# Minibinder edits at the edge of a precorrin-2 dehydrogenase strand

A phenylalanine near the N-terminus of precorrin-2 dehydrogenase from Enterobacteriaceae sits among side chains from several strands of a 72-residue minibinder.

Target sequence: MDHLPIFCQLRDRDCLIVGGGDVAERKARLLLDAGARLTVNALAFIPQFTAWADAGMLTLVEGPFDESLLDTCWLAIAATDDDALNQRVSEAAEARRIFCNVSMRRKPPALLCRRLLTAHRSW

Starting binder: EDRTYINLIILKNGKVVNLAILKVDKKGRLLEYTPDEDSEEKFTASSKLTQSGKTIFTFKNSDGKVLTRTLP

Predicted structure:
Amino acid sequence: MDHLPIFCQLRDRDCLIVGGGDVAERKARLLLDAGARLTVNALAFIPQFTAWADAGMLTLVEGPFDESLLDTCWLAIAATDDDALNQRVSEAAEARRIFCNVSMRRKPPALLCRRLLTAHRSW
Amino acid sequence: EDRTYINLIILKNGKVVNLAILKVDKKGRLLEYTPDEDSEEKFTASSKLTQSGKTIFTFKNSDGKVLTRTLP
């Protein structure tokens, strides 16, 4: 099995997190620190997300997963406890050739395959 | 000194298994490494400067896998 490390730039790039819990929060911190233009889509959000949105640091989209949010994304993260939802997010991202990370506490993640597109754009 | 932020994505069989932030100086040397705590695989990172002036990053996981990549 071959691992492939890729250098890219997420600053001011559109990124999407699907999920509003503790795992999603840690992913959001990482992407905000990277300077990404972050949207978070979930049915409900823990309070930190509201604080970030009130501060203008990210955008919240409350509701079921909205695939149209992927139309401008460079990276999507599926960070929910719902395996079927995570799979839907990963399939939608793959169809658009977007990098997708799936993070779920204490379960093997339903990972998406994504071809290496951001290397062409990052440098 | 100038600092630059670079994002690291590590793929395995087309799947994103790690993502992180690398802070580098203007010569590309690693100053700070911020990994994703919830990554499926955890990697360490280090860098070295070659005689030709290129920076090579080394990433290692707990299973002994070693990855290298030259910073463009």

That residue, target Phe7, lies on a strand that pairs with binder strand 1. All structures and outcomes here are computed predictions, not laboratory measurements. Each variant is compared with the baseline, the best design so far.

## Ile10Ser, Asp38Trp and Glu41Thr

Predicted affinity following these edits decreases. Binder Trp38 packs against target Arg26, Arg105 and Arg106 but forfeits the aspartate's salt bridge to Arg26. Ile10 and Glu41 both contacted target His3, whereas their replacements do not. The pose also shifts, obscuring individual contributions.

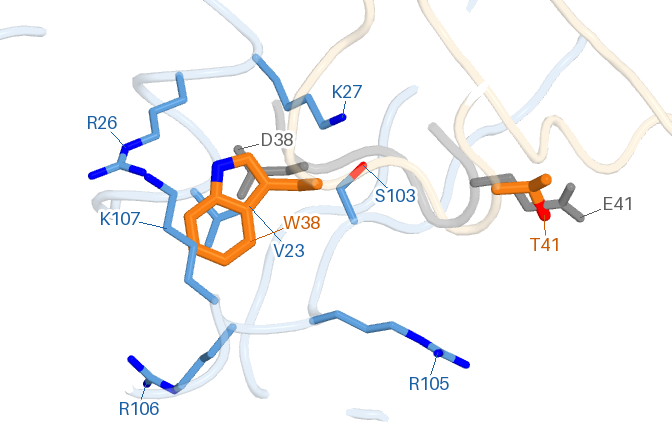
Asp38Trp and Glu41Thr with target Arg26, Arg105 and Arg106, with old side chains in gray, new ones in orange and target residues in blue. Throughout, dashed lines are the polar contacts of just the one model drawn; the text counts only contacts that most of the models share.

## Ile9Lys

Compared with the baseline, Ile9Lys shows a large loss of predicted affinity. Binder Ile9, on strand 1, packed against target Cys8 and Phe99; with lysine, no reliable pose emerges. This nonpolar patch probably cannot accommodate a charge.

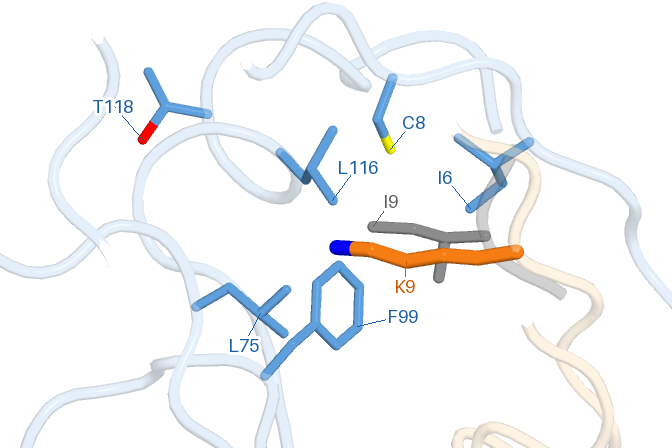
Ile9Lys with target Ile6, Cys8 and Phe99.

## Leu19Gln and Leu71Met

This variant is predicted to be affinity-lowering. On binder strand 2, Gln19 trades packing against target Leu30 for a hydrogen bond to target Asn101, perhaps poor compensation for a hydrophobic contact. Binder Met71 keeps the leucine's contact with target Phe7.

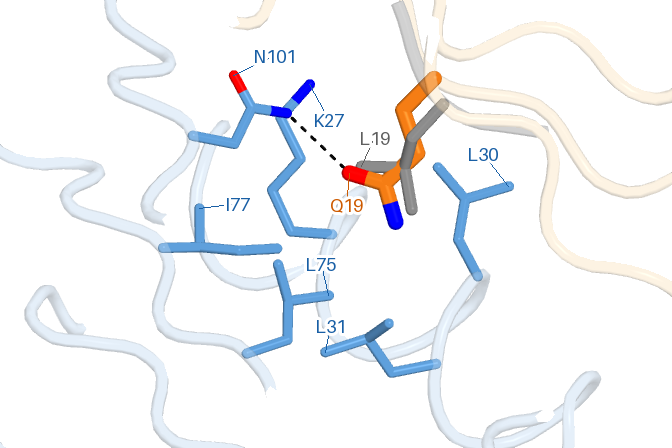
Leu19Gln with target Leu30 and Asn101.

## Lys65Phe

Lys65Phe and the baseline come out about equivalent in the prediction. Either side chain packs against target His3 from binder strand 6, although binder Phe43 loses its own contact with that histidine. The charge appears dispensable here.

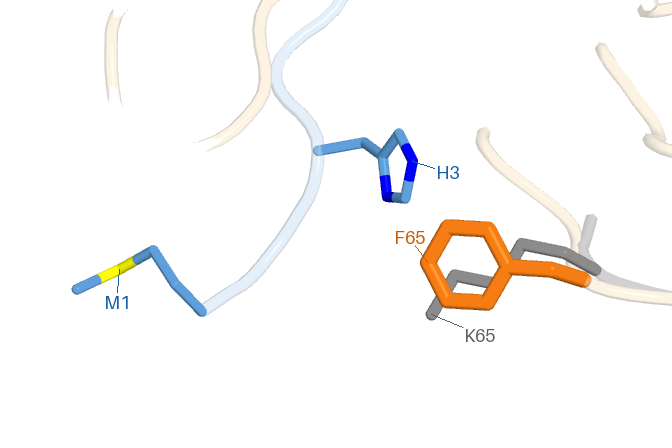
Lys65Phe with target Met1 and His3.

## Ile9Leu, Phe57Tyr and Arg69Lys

Carrying these edits, the modelled complex appears more stable, and it becomes the baseline. Binder Leu9 preserves the packing on target Cys8 and Phe99, and Tyr57 that on target Phe7. Binder Lys69 gives up the arginine's hydrogen bond to the backbone of target Pro5 but adds packing on target Ile6. The gain cannot be assigned to one edit.

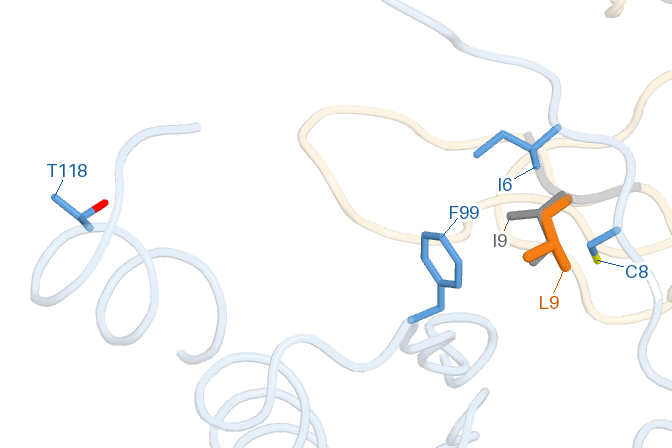
Ile9Leu with target Ile6, Cys8 and Phe99.

## Glu37Met

Predicted affinity following Glu37Met increases, and the edit is carried forward. The binder's loop glutamate only grazed target Arg26, and methionine makes no persistent contact, so the contacts leave the improvement unexplained.

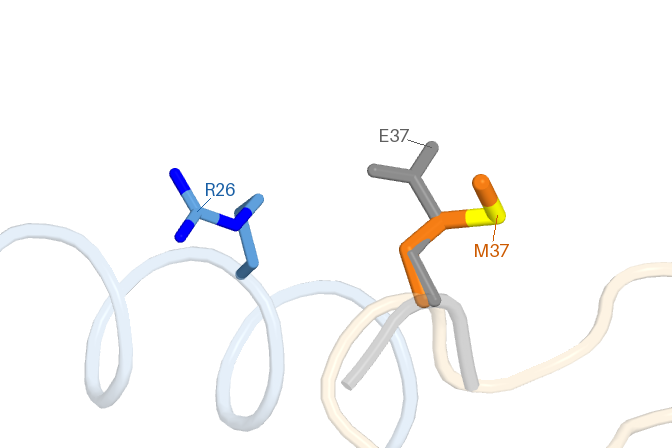
Glu37Met with target Arg26.

## Lys12Arg and Val17Phe

Relative to the baseline, this binder shows a large loss of predicted affinity. Binder Arg12 only brushes target His3, where lysine packed, while binder Phe17 now packs against it. Binder Asn7 also loses interactions with target Cys8 and Leu10, suggesting that the added bulk disturbs the seating of strand 1.

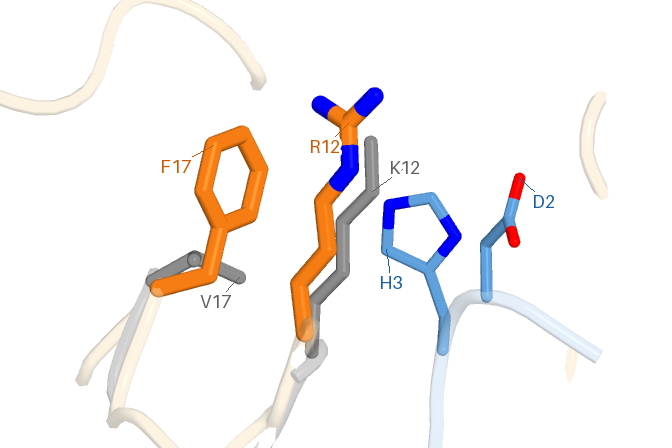
Lys12Arg and Val17Phe with target Asp2 and His3.

## Tyr5Pro, Val16Ile and Tyr57Phe

This variant is predicted to be strongly affinity-lowering. Yet all three positions keep their contacts, including those of binder residue 16, on strand 2, with target Phe99, Cys100 and Asn101. Binder Lys15 loses a salt bridge to target Glu94, but the size of the decline remains unexplained.

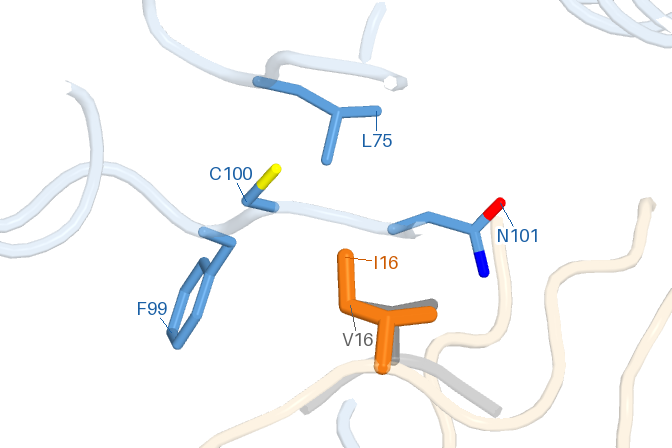
Val16Ile with target Phe99, Cys100 and Asn101.

## Val16Ile and Leu71Val

The prediction places this pair far below the baseline. Binder Val71 still meets target Phe7, but Ile16 lacks the valine's backbone hydrogen bond to target Cys100. Two large losses now share Val16Ile, hinting at little room for an extra carbon, although neither isolates it.

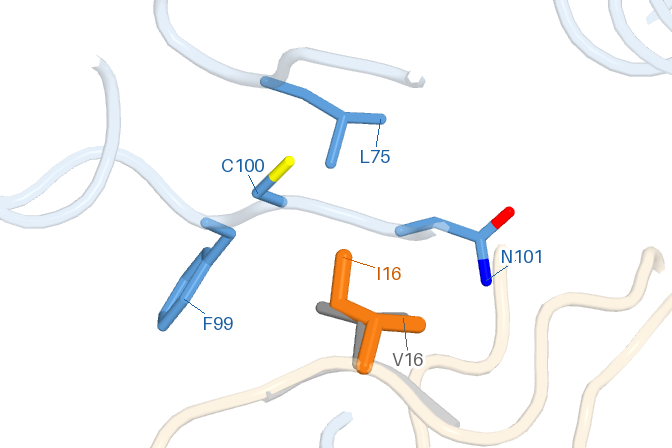
Val16Ile with target Leu75, Phe99, Cys100 and Asn101.

## Ile21Leu and Phe59Tyr

Carrying these edits, the modelled complex appears much less stable. Binder Leu21 retains contact with target Asp33 and Ala34 but loses Leu30 on the same helix. Binder Tyr59 scarcely reaches target Phe7, where phenylalanine packed; its hydroxyl may suit these nonpolar surroundings poorly.

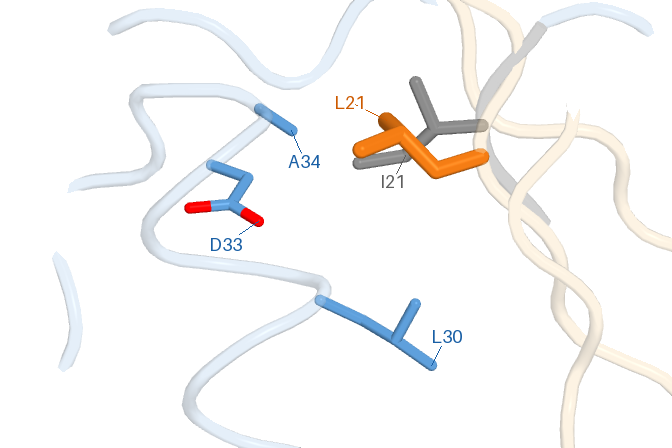
Ile21Leu with target Leu30, Asp33 and Ala34.

## Asn7Pro, Asn18Ala, Ile21Leu and Tyr57Phe

Predicted affinity following these edits increases, and all four enter the baseline. Binder Pro7 loses a hydrogen bond to target Leu10 but keeps its packing and its backbone pairing with target Cys8, possibly stiffening the strand. Binder Ala18 makes no lasting contact, Phe57 stays on target Phe7, and Leu21 now reaches target Leu30. Neither Ile21Leu nor Tyr57Phe is therefore unfavorable in every context.

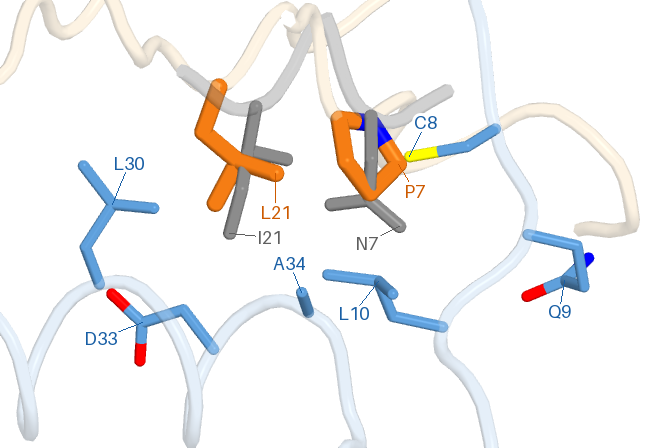
Asn7Pro and Ile21Leu with target Cys8, Leu10, Leu30, Asp33 and Ala34.

## Ser39Asn and Lys69Ala

Compared with the baseline, this binder shows a loss of predicted affinity. The hydrogen bond from binder loop residue Ser39 to target Asn101 disappears, and the short Ala69 no longer reaches target Ile6. Either loss could contribute.

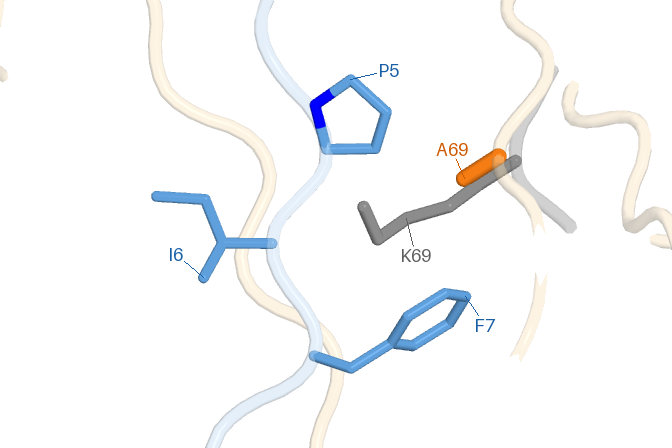
Lys69Ala with target Pro5, Ile6 and Phe7.

## Lys12Leu and Lys15His

This variant is predicted to be affinity-preserving and is not adopted. Binder Leu12 extends packing from target His3 to Met1 and Asp2, while binder His15, like the lysine, touches the target only lightly. Broader contact with the target's N-terminus brings no evident advantage.

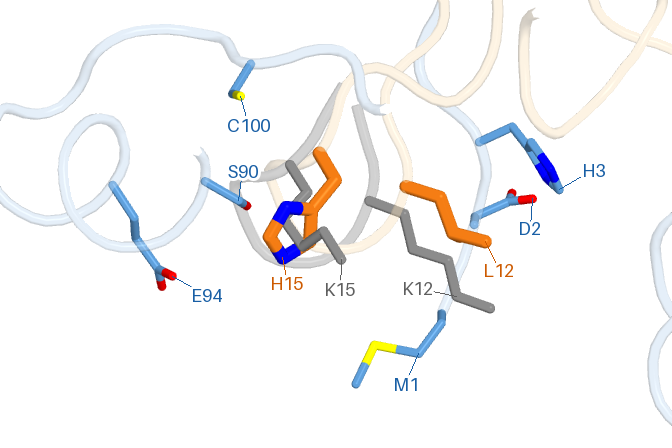
Lys12Leu and Lys15His with target Met1, Asp2, His3, Ser90 and Glu94.

## Leu9Phe, Val16Gln, Met37Lys and Glu41Gln

This combination falls far below the baseline in the prediction. Binder residues 9, 11 and 16 all lose their packing on target Phe99, plausibly because Phe9 is bulky and Gln16 polar. Binder Lys37 also brings a positive charge close to target Arg26, while Gln41 keeps the hydrogen bond to target His3.

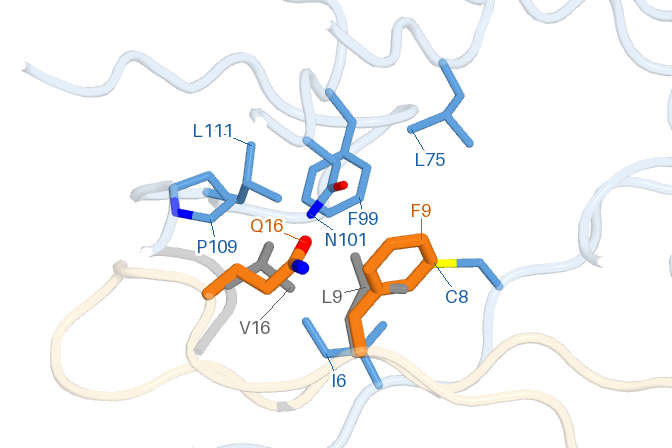
Leu9Phe and Val16Gln with target Cys8, Leu75, Phe99 and Asn101, the old binder superimposed on the new pose.

## Phe43Trp

Carrying Phe43Trp, the modelled complex appears about as stable as the baseline, which stands. Either ring packs against target His3 from binder strand 4. New contacts from binder Phe59 to target Pro5 and binder Lys65 to target His3 yield no clear benefit.

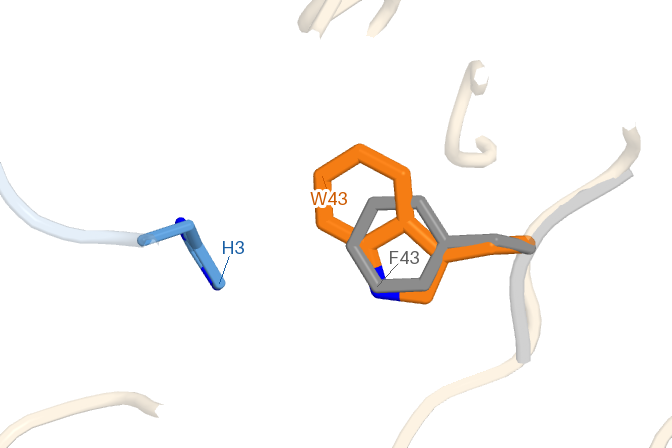
Phe43Trp with target His3.

## Asn13Tyr, Leu22Asn and Lys65Arg

Predicted affinity following these edits is maintained, and the baseline is unchanged. Binder Tyr13 gains a hydrogen bond to target Asp2, Arg65 loses the lysine's salt bridge to it, and Asn22 largely withdraws from target Phe7. These effects may offset one another or simply be small.

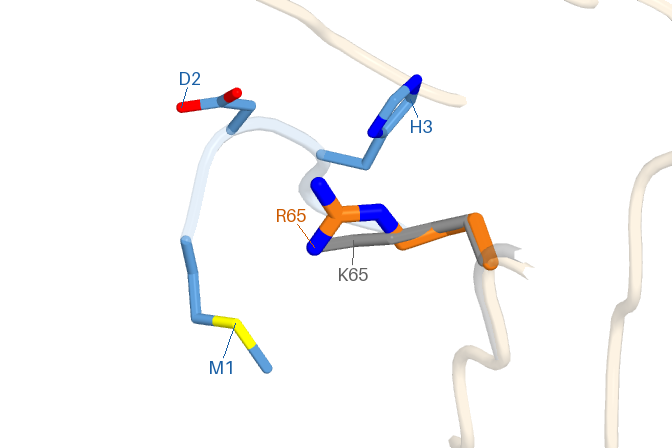
Lys65Arg with target Met1, Asp2 and His3, the old binder superimposed on the new pose.

## Tyr5Ile and Phe43Trp

Relative to the baseline, this binder shows a gain in predicted affinity, and both edits are kept. Binder Trp43 reproduces the contacts it brought alone, when it was neutral, which implicates Tyr5Ile, by itself or in combination. The contacts do not reveal why, since both side chains at binder position 5 merely skim target Asp33.

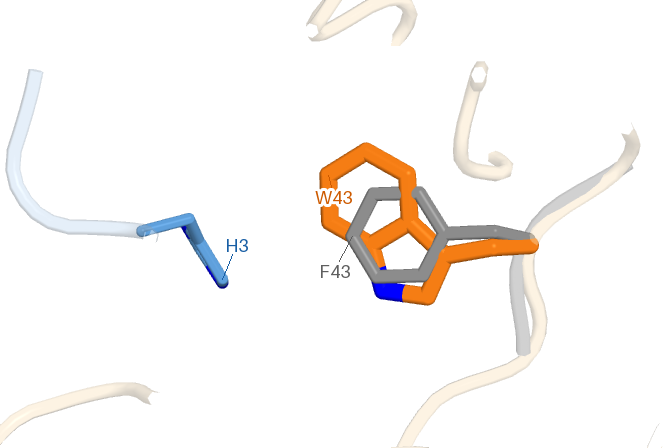
Phe43Trp with target His3.

## The resulting design

This last variant is the best overall, predicted with a confident interface to bind far better than the start.

Final binder: EDRTIIPLLILKNGKVVALALLKVDKKGRLLEYTPDMDSEEKWTASSKLTQSGKTIFTFKNSDGKVLTKTLP

It carries Tyr5Ile, Asn7Pro, Ile9Leu, Asn18Ala, Ile21Leu, Glu37Met, Phe43Trp and Arg69Lys.

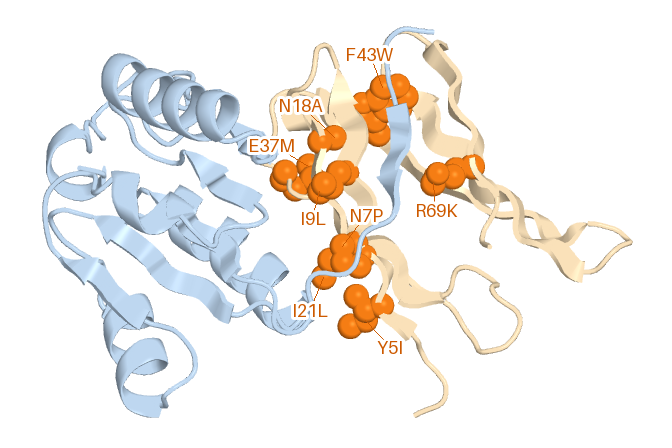
The final complex, with the target pale blue, the binder pale orange and side chains that differ from the start as orange spheres.

## What the target asks of a binder

The predictions favor backbone pairing of binder positions 7, 9 and 11 with target Cys8, Ile6 and Leu4. Around target Phe99 they favor aliphatic binder side chains: leucine at 9 and 11 and valine at 16. Target Phe7 is best served by nonpolar packing from binder Leu8, Phe57, Phe59 and Leu71 and the long chain of Lys69, and target Leu30 by binder leucines at 19 and 21.

The favored designs also keep binder Asp36 and Asp38 opposite target Lys27 and Arg26, and binder Ser39 bonded to target Asn101. They prefer methionine to glutamate at binder position 37 and, alongside Trp43, isoleucine to tyrosine at 5. Positions 43 and 65, near target His3, appear permissive.

The clearest thing to avoid is lysine at binder position 9. Larger or polar residues at 16, polar ones at 19 and tyrosine at 59 are also disfavored in the predictions, although each was tested only alongside other edits.